# Designing a minibinder for a BolA family regulator

A phenylalanine on a helix marks the binding site on this target, a BolA family transcriptional regulator from a Bdellovibrionales bacterium. Beside it, a strand offers backbone groups for hydrogen bonding.

Target sequence: MSLEHRIKEKIQEHLQPEFFEIVNESSKHAHGSAESHFKILVVSKAFQGMNRIARQRLIFNLLGEEMQQGVHALAQKALTPEEWNTNNSEFKTPDCKGN

Starting minibinder, 85 residues: NRKNLPPMSKEDQEAFVKMLHDNIKYALPDLQSEAVRRNYAEFMAEFVSASAAKEQHRLIKEKAEEVKNPITKKVLRSIADALMQ

The predicted pose of the binder on its target:
Amino acid sequence: MSLEHRIKEKIQEHLQPEFFEIVNESSKHAHGSAESHFKILVVSKAFQGMNRIARQRLIFNLLGEEMQQGVHALAQKALTPEEWNTNNSEFKTPDCKGN
Amino acid sequence: NRKNLPPMSKEDQEAFVKMLHDNIKYALPDLQSEAVRRNYAEFMAEFVSASAAKEQHRLIKEKAEEVKNPITKKVLRSIADALMQ
């Protein structure tokens, strides 16, 4: 079973997301490195009342086994449905502050 | 388990550092106090260690010197320091 599939199953089971996207960004191609780097977007009501750090902690703790078994990097964006609808609005302004 | 992972390629190392940077940028609105930044860095170091090649603290320190945002720079340094404990 691929690490991508395991991540998807755990996210779906524990967070029941309204929207989930996972992208394998691994550079390639040697055995073991083909599933080492992922980017995920998770939209779930489970994040209501949680700040961003708490959401990151929840996801990293959920995926602890996958991190030990080959995933070197996981970039994540965890949003409530309300935040997701706001970020997809026609009026979304580019973030020109904060590096 | 983590000792049995293959070493990261140069490209994987660069992607790892970029993803760590991106995670910090996502969390940035919540990283406003020193106490919060230290707690976050210790947590992220645990996560990094679970996935780790032995050279991660050096890569993270190099990235910290390149970053312009002072909060992000401090968090990256704290993660690297926590990995060296």

The binder's first helix lies along the target strand from Ala73 to Ala78, while its second covers the target's Ile53, Arg57 and Phe60. However plausible they seem, all structures and binding effects here are computed, not measured. Each design makes substitutions in the template, meaning the best binder so far.

1. Binder Phe47, in the second helix, rests against target Phe60 and Met67. Is F47W a help, a hindrance, or neither for binding? Neither, by prediction, so the template stays. Tryptophan keeps both partners and reaches target Ala73 and Leu74, while binder Lys18 comes near target Lys39. Repulsion between those lysines may offset the extra packing.

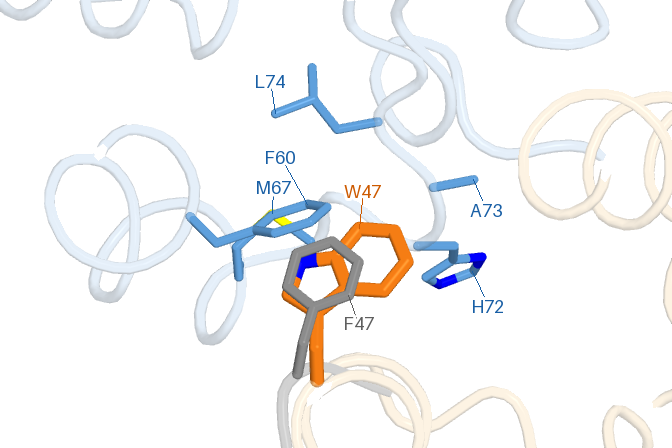
F47W, with the old side chain in gray, the new one in orange, and target Phe60, Met67, His72, Ala73 and Leu74 in blue. Each close-up shows one of several predicted models, with close polar atoms joined by dashes; the text goes by what most predictions agree on, which may be fewer bonds.

2. Binder Phe43 lies against target Arg57 and Phe60, one helical turn from binder Phe47. Does F43K with F47I make a stronger binder, a weaker one, or no change? A much weaker one is predicted. The variant cannot be placed reliably on the target. Replacing the rings with a charge and a smaller branched group probably undermines the hydrophobic patch, though the two effects cannot be separated.

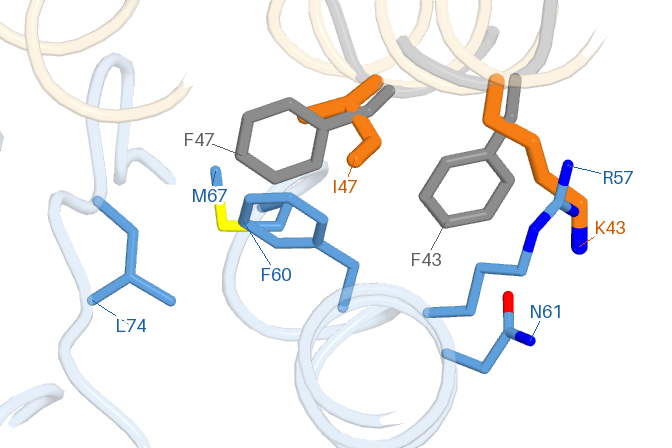
F43K and F47I, overlaid on the template's pose, near target Arg57, Phe60 and Met67.

3. Neither binder Asp22, in the first helix, nor Lys54, in the third, keeps a steady hold on the target. What do D22E and K54E do to complex formation? It is predicted to be favoured, and this design becomes the template. Glu22 reaches target Ala75, while Glu54 finds no regular partner. The binder's opening loop also engages: Pro6 meets target Gln68 and His72, and Pro7 makes a backbone hydrogen bond to that histidine. Binder Asp12 and Met19 lose some packing. Glutamate's longer reach or the settled loop may explain the gain, but neither substitution is tested alone.

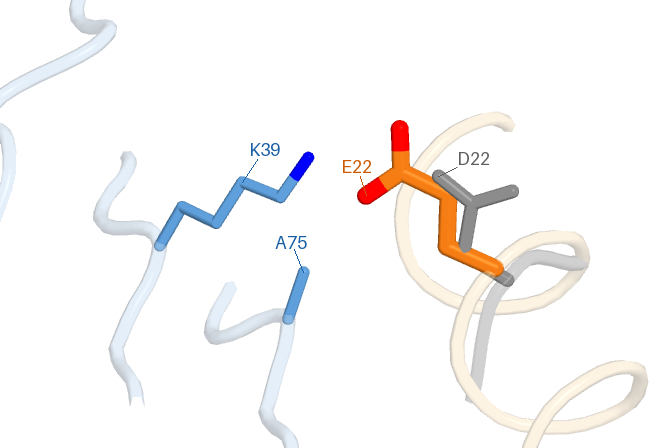
D22E beside target Lys39 and Ala75.

4. Binder Pro6 now touches target Gln68 and His72, and Asn23, in the first helix, hydrogen-bonds to target Gln56 and the backbone of Leu74 and Gln76. Would P6L with N23S hurt binding? Yes, it is predicted to hurt badly. Leu6 has no lasting contact, its loop neighbours lose their hold, and Ser23 keeps only the backbone bond to target Gln56. Serine is probably too short to reach the strand, although the loop change may matter too.

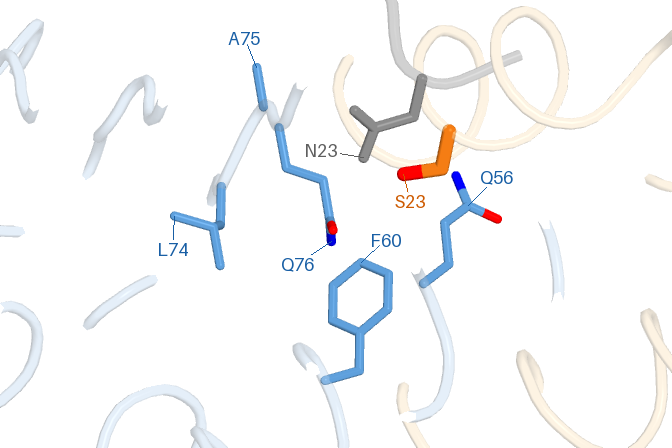
N23S with target Gln56, Leu74 and Gln76.

5. Binder Ser9, in the opening loop, has no steady partner, while Asp12, in the first helix, hydrogen-bonds to target Ser33 and Ser36 and touches His72. What is your verdict on S9T with D12L? A predicted hindrance. Thr9 remains unengaged, Leu12 settles against target His37, and the binder's loop prolines let go of target His72. Leucine's side chain cannot form hydrogen bonds, which may account for the decline.

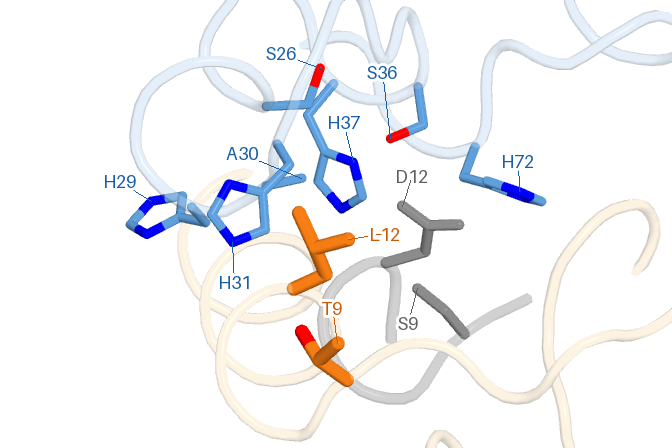
S9T and D12L near target Ser36, His37 and His72.

6. Binder Asp30 ends the first helix, touching target Asn51 and Ile53 and hydrogen-bonding to the backbone of Arg52. Where does D30L belong: stronger, weaker or unchanged? Far weaker, by prediction, with no dependable binding arrangement. Aspartate suits the exposed backbone amides at the start of a helix, so it likely caps this target helix in a way leucine cannot.

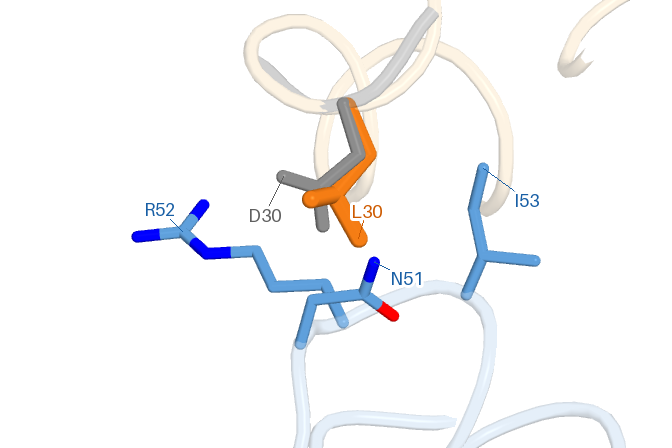
D30L, overlaid on the template's pose, beside target Asn51, Arg52 and Ile53.

7. Binder Leu31, in the loop after the first helix, leans on target Ile53. How does L31F affect complex formation? It is predicted to be favoured, and Phe31 joins Glu22 and Glu54 in the template. The ring keeps the same partner. Binder Ala27 now meets target Arg52, while binder Asp12 loses its bond to target Ser33. The broader side chain may cover the isoleucine more fully.

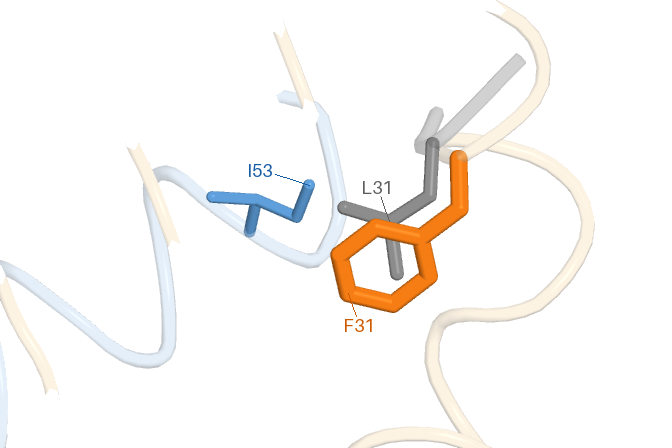
L31F beside target Ile53.

8. Binder Pro7 makes a backbone hydrogen bond to target His72. Would P7T hurt how the binder sticks? No, no real effect is expected, and the template is unchanged. Threonine keeps the bond, presumably because it does not depend on the side chain. Binder Glu22 slips off target Ala75 at no evident cost.

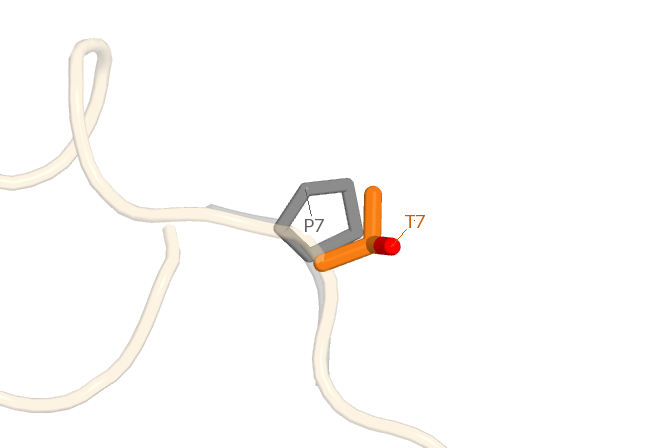
P7T in close-up, with no target residue near enough to draw.

9. Binder Phe43 now sits against target Arg57, Phe60 and Asn61. Is F43M a help, a hindrance, or neither? Neither, really, in the prediction, so Phe43 stays. Methionine retains target Arg57 and Phe60 but not Asn61, and binder Glu22 again leaves target Ala75. A flexible hydrophobic chain seems able to stand in for the ring.

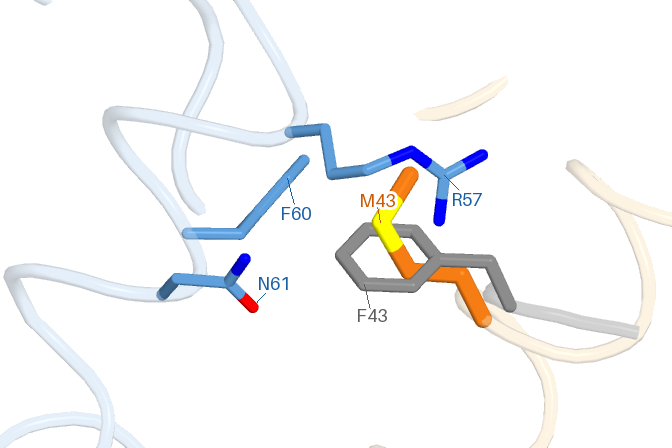
F43M with target Arg57, Phe60 and Asn61.

10. Binder Lys25, in the first helix, hydrogen-bonds to the backbone of target Asn99, while Phe43 covers the target helix. Do K25E and F43Y make binding stronger, weaker or no different? About the same is the prediction, and neither is kept. Glu25 loses its partner, and binder Glu22 leaves target Ala75. Tyr43 still covers target Arg57 and Phe60, adding hydrogen bonds to Asn61 and the Arg57 backbone. Gains and losses may cancel, or each may matter little.

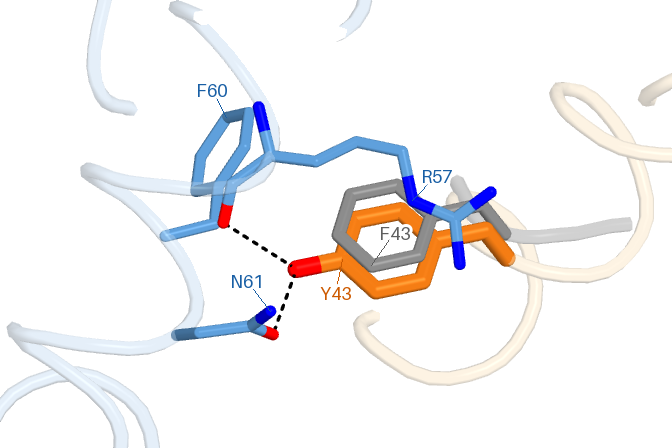
F43Y with target Arg57, Phe60 and Asn61.

11. Binder Phe31 rests on target Ile53, and Asn39, in the second helix, only grazes target Arg57. What do F31L and N39A do to complex formation? It is predicted to be strongly disfavoured. Both positions keep their partners, yet the binder shifts and its loop prolines lose their contacts. Undoing the gain of design 7 probably contributes, but the local contacts do not explain so large a drop.

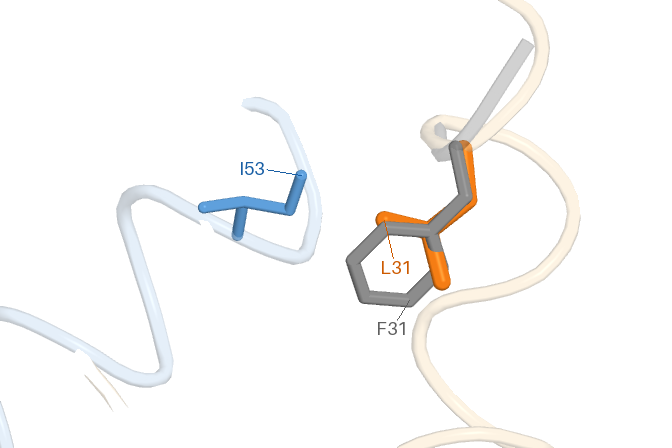
F31L beside target Ile53.

12. Binder Asp12 bonds to target Ser36 and touches His72, while binder Phe31 covers target Ile53. Would D12L with F31M hurt? Yes, the predicted loss is large. Met31 stays on the isoleucine, and Leu12 meets target Val71 and His72 without the serine bond. Binder Pro6, Pro7 and Met8 all release that histidine. The resemblance to design 5 suggests that Asp12 helps seat the loop, though D12L has a companion both times.

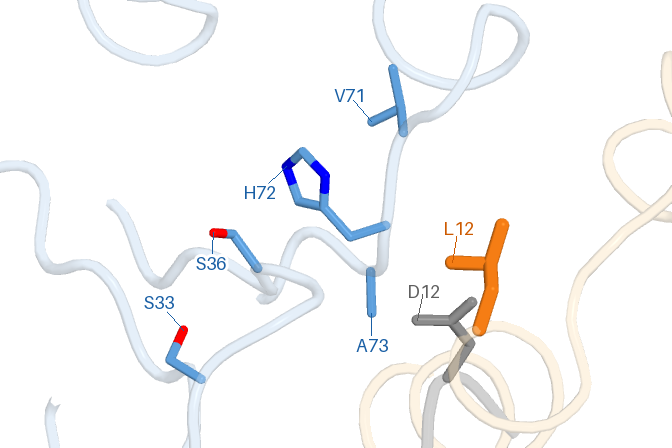
D12L near target Ser36, Val71 and His72.

13. Binder Pro7 bonds through its backbone to target His72, and binder Asn23 holds the target strand. What is your verdict on P7L with N23S? A hindrance to predicted binding. Leu7 keeps its bond, but Ser23 loses those to target Leu74 and Gln76, and binder Glu22 leaves target Ala75. Since position 7 tolerates threonine, and design 4 also suffers with serine, the missing strand bonds are the likelier cause.

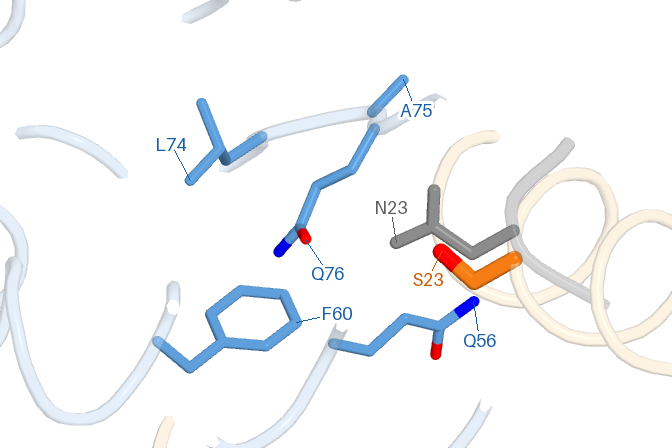
N23S beside target Gln56, Leu74, Ala75 and Gln76.

14. Binder Glu11, early in the first helix, just brushes target His31 and Gly32. Does E11I give a stronger binder, a weaker one, or no change? A weaker one is predicted, even though isoleucine packs against target His29 and His31. The contacts do not explain this. Perhaps glutamate better suits the start of the binder helix or this polar target loop.

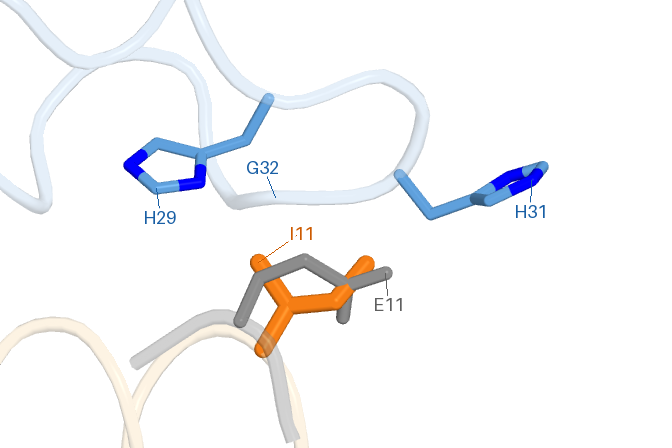
E11I with target His29, His31 and Gly32.

15. Binder Asn39 lies at the fringe of target Arg57, and binder Phe47 presses on target Phe60 and Met67. How do N39D and F47Y affect complex formation? It is predicted to be heavily disfavoured, and no trustworthy placement emerges. Tryptophan is tolerated at position 47, so size alone is an unlikely cause. Burying a hydroxyl may be costly, or Asn39 may matter more than its light contact suggests, as design 11 also hints.

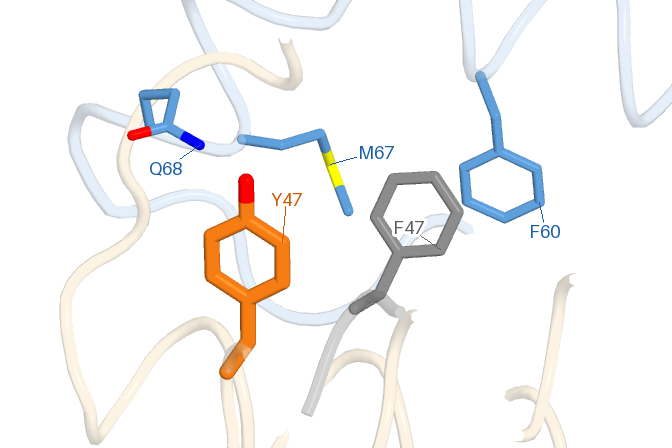
F47Y, overlaid on the template's pose, near target Phe60, Met67 and Gln68.

16. Binder Asn23 bonds to target Gln56, Leu74 and Gln76, and Met44, in the second helix, touches target Phe60. Would N23R with M44F hurt binding? Yes, severely, according to the prediction, which leaves the binder's position uncertain. Both replacements are bulkier and may crowd the centre of the interface, and arginine probably cannot reproduce asparagine's strand bonds. Either could be responsible.

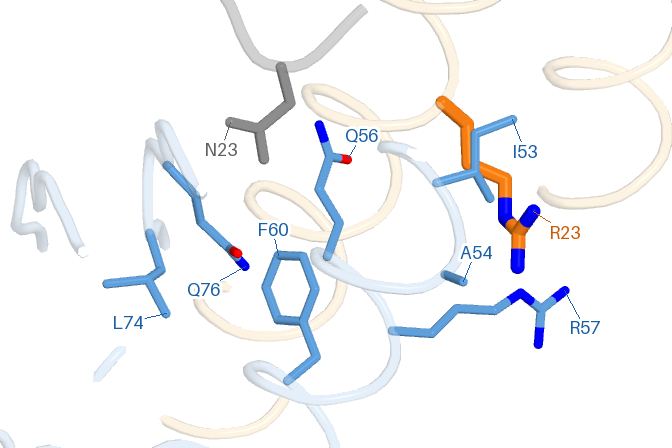
N23R, overlaid on the template's pose, among target Gln56, Phe60, Leu74 and Gln76.

The best overall is design 7, which carries D22E, K54E and L31F and is predicted to bind far better than the starting minibinder.

Final sequence: NRKNLPPMSKEDQEAFVKMLHENIKYALPDFQSEAVRRNYAEFMAEFVSASAAEEQHRLIKEKAEEVKNPITKKVLRSIADALMQ

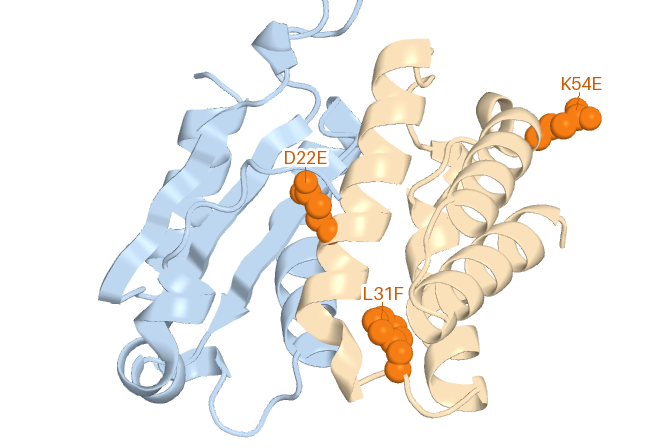
The whole final complex, with the target in pale blue, the binder in pale orange, and side chains that differ from the start as orange spheres.

The predictions favour a binder that covers the target's hydrophobic helix face and hydrogen-bonds to the nearby backbone. Binder Met19, Phe43, Met44 and Phe47 surround target Phe60. Position 43 also accepts methionine, or tyrosine alongside K25E, and position 47 accepts tryptophan, all without clear gain. Over target Ile53, phenylalanine is preferred to leucine at binder position 31.

The favoured polar anchors on the binder are Asn23 against the target strand, Asp30 at the start of the target helix, and Asp12 near target Ser36, with the opening loop seated on target His72. Binder Glu22 forms a salt bridge with target Lys39 in the final model, although its benefit cannot be separated from that of Glu54. Binder Tyr26 and Tyr40 supply both packing and hydrogen bonds, but alternatives there are untested.

The predictions argue against trading the anchoring aspartates or Glu11 for hydrophobic side chains. On the less certain evidence of paired substitutions, they also discourage shortening or enlarging Asn23, replacing Pro6 or Asn39, and bringing a charge to position 43 or a hydroxyl to position 47.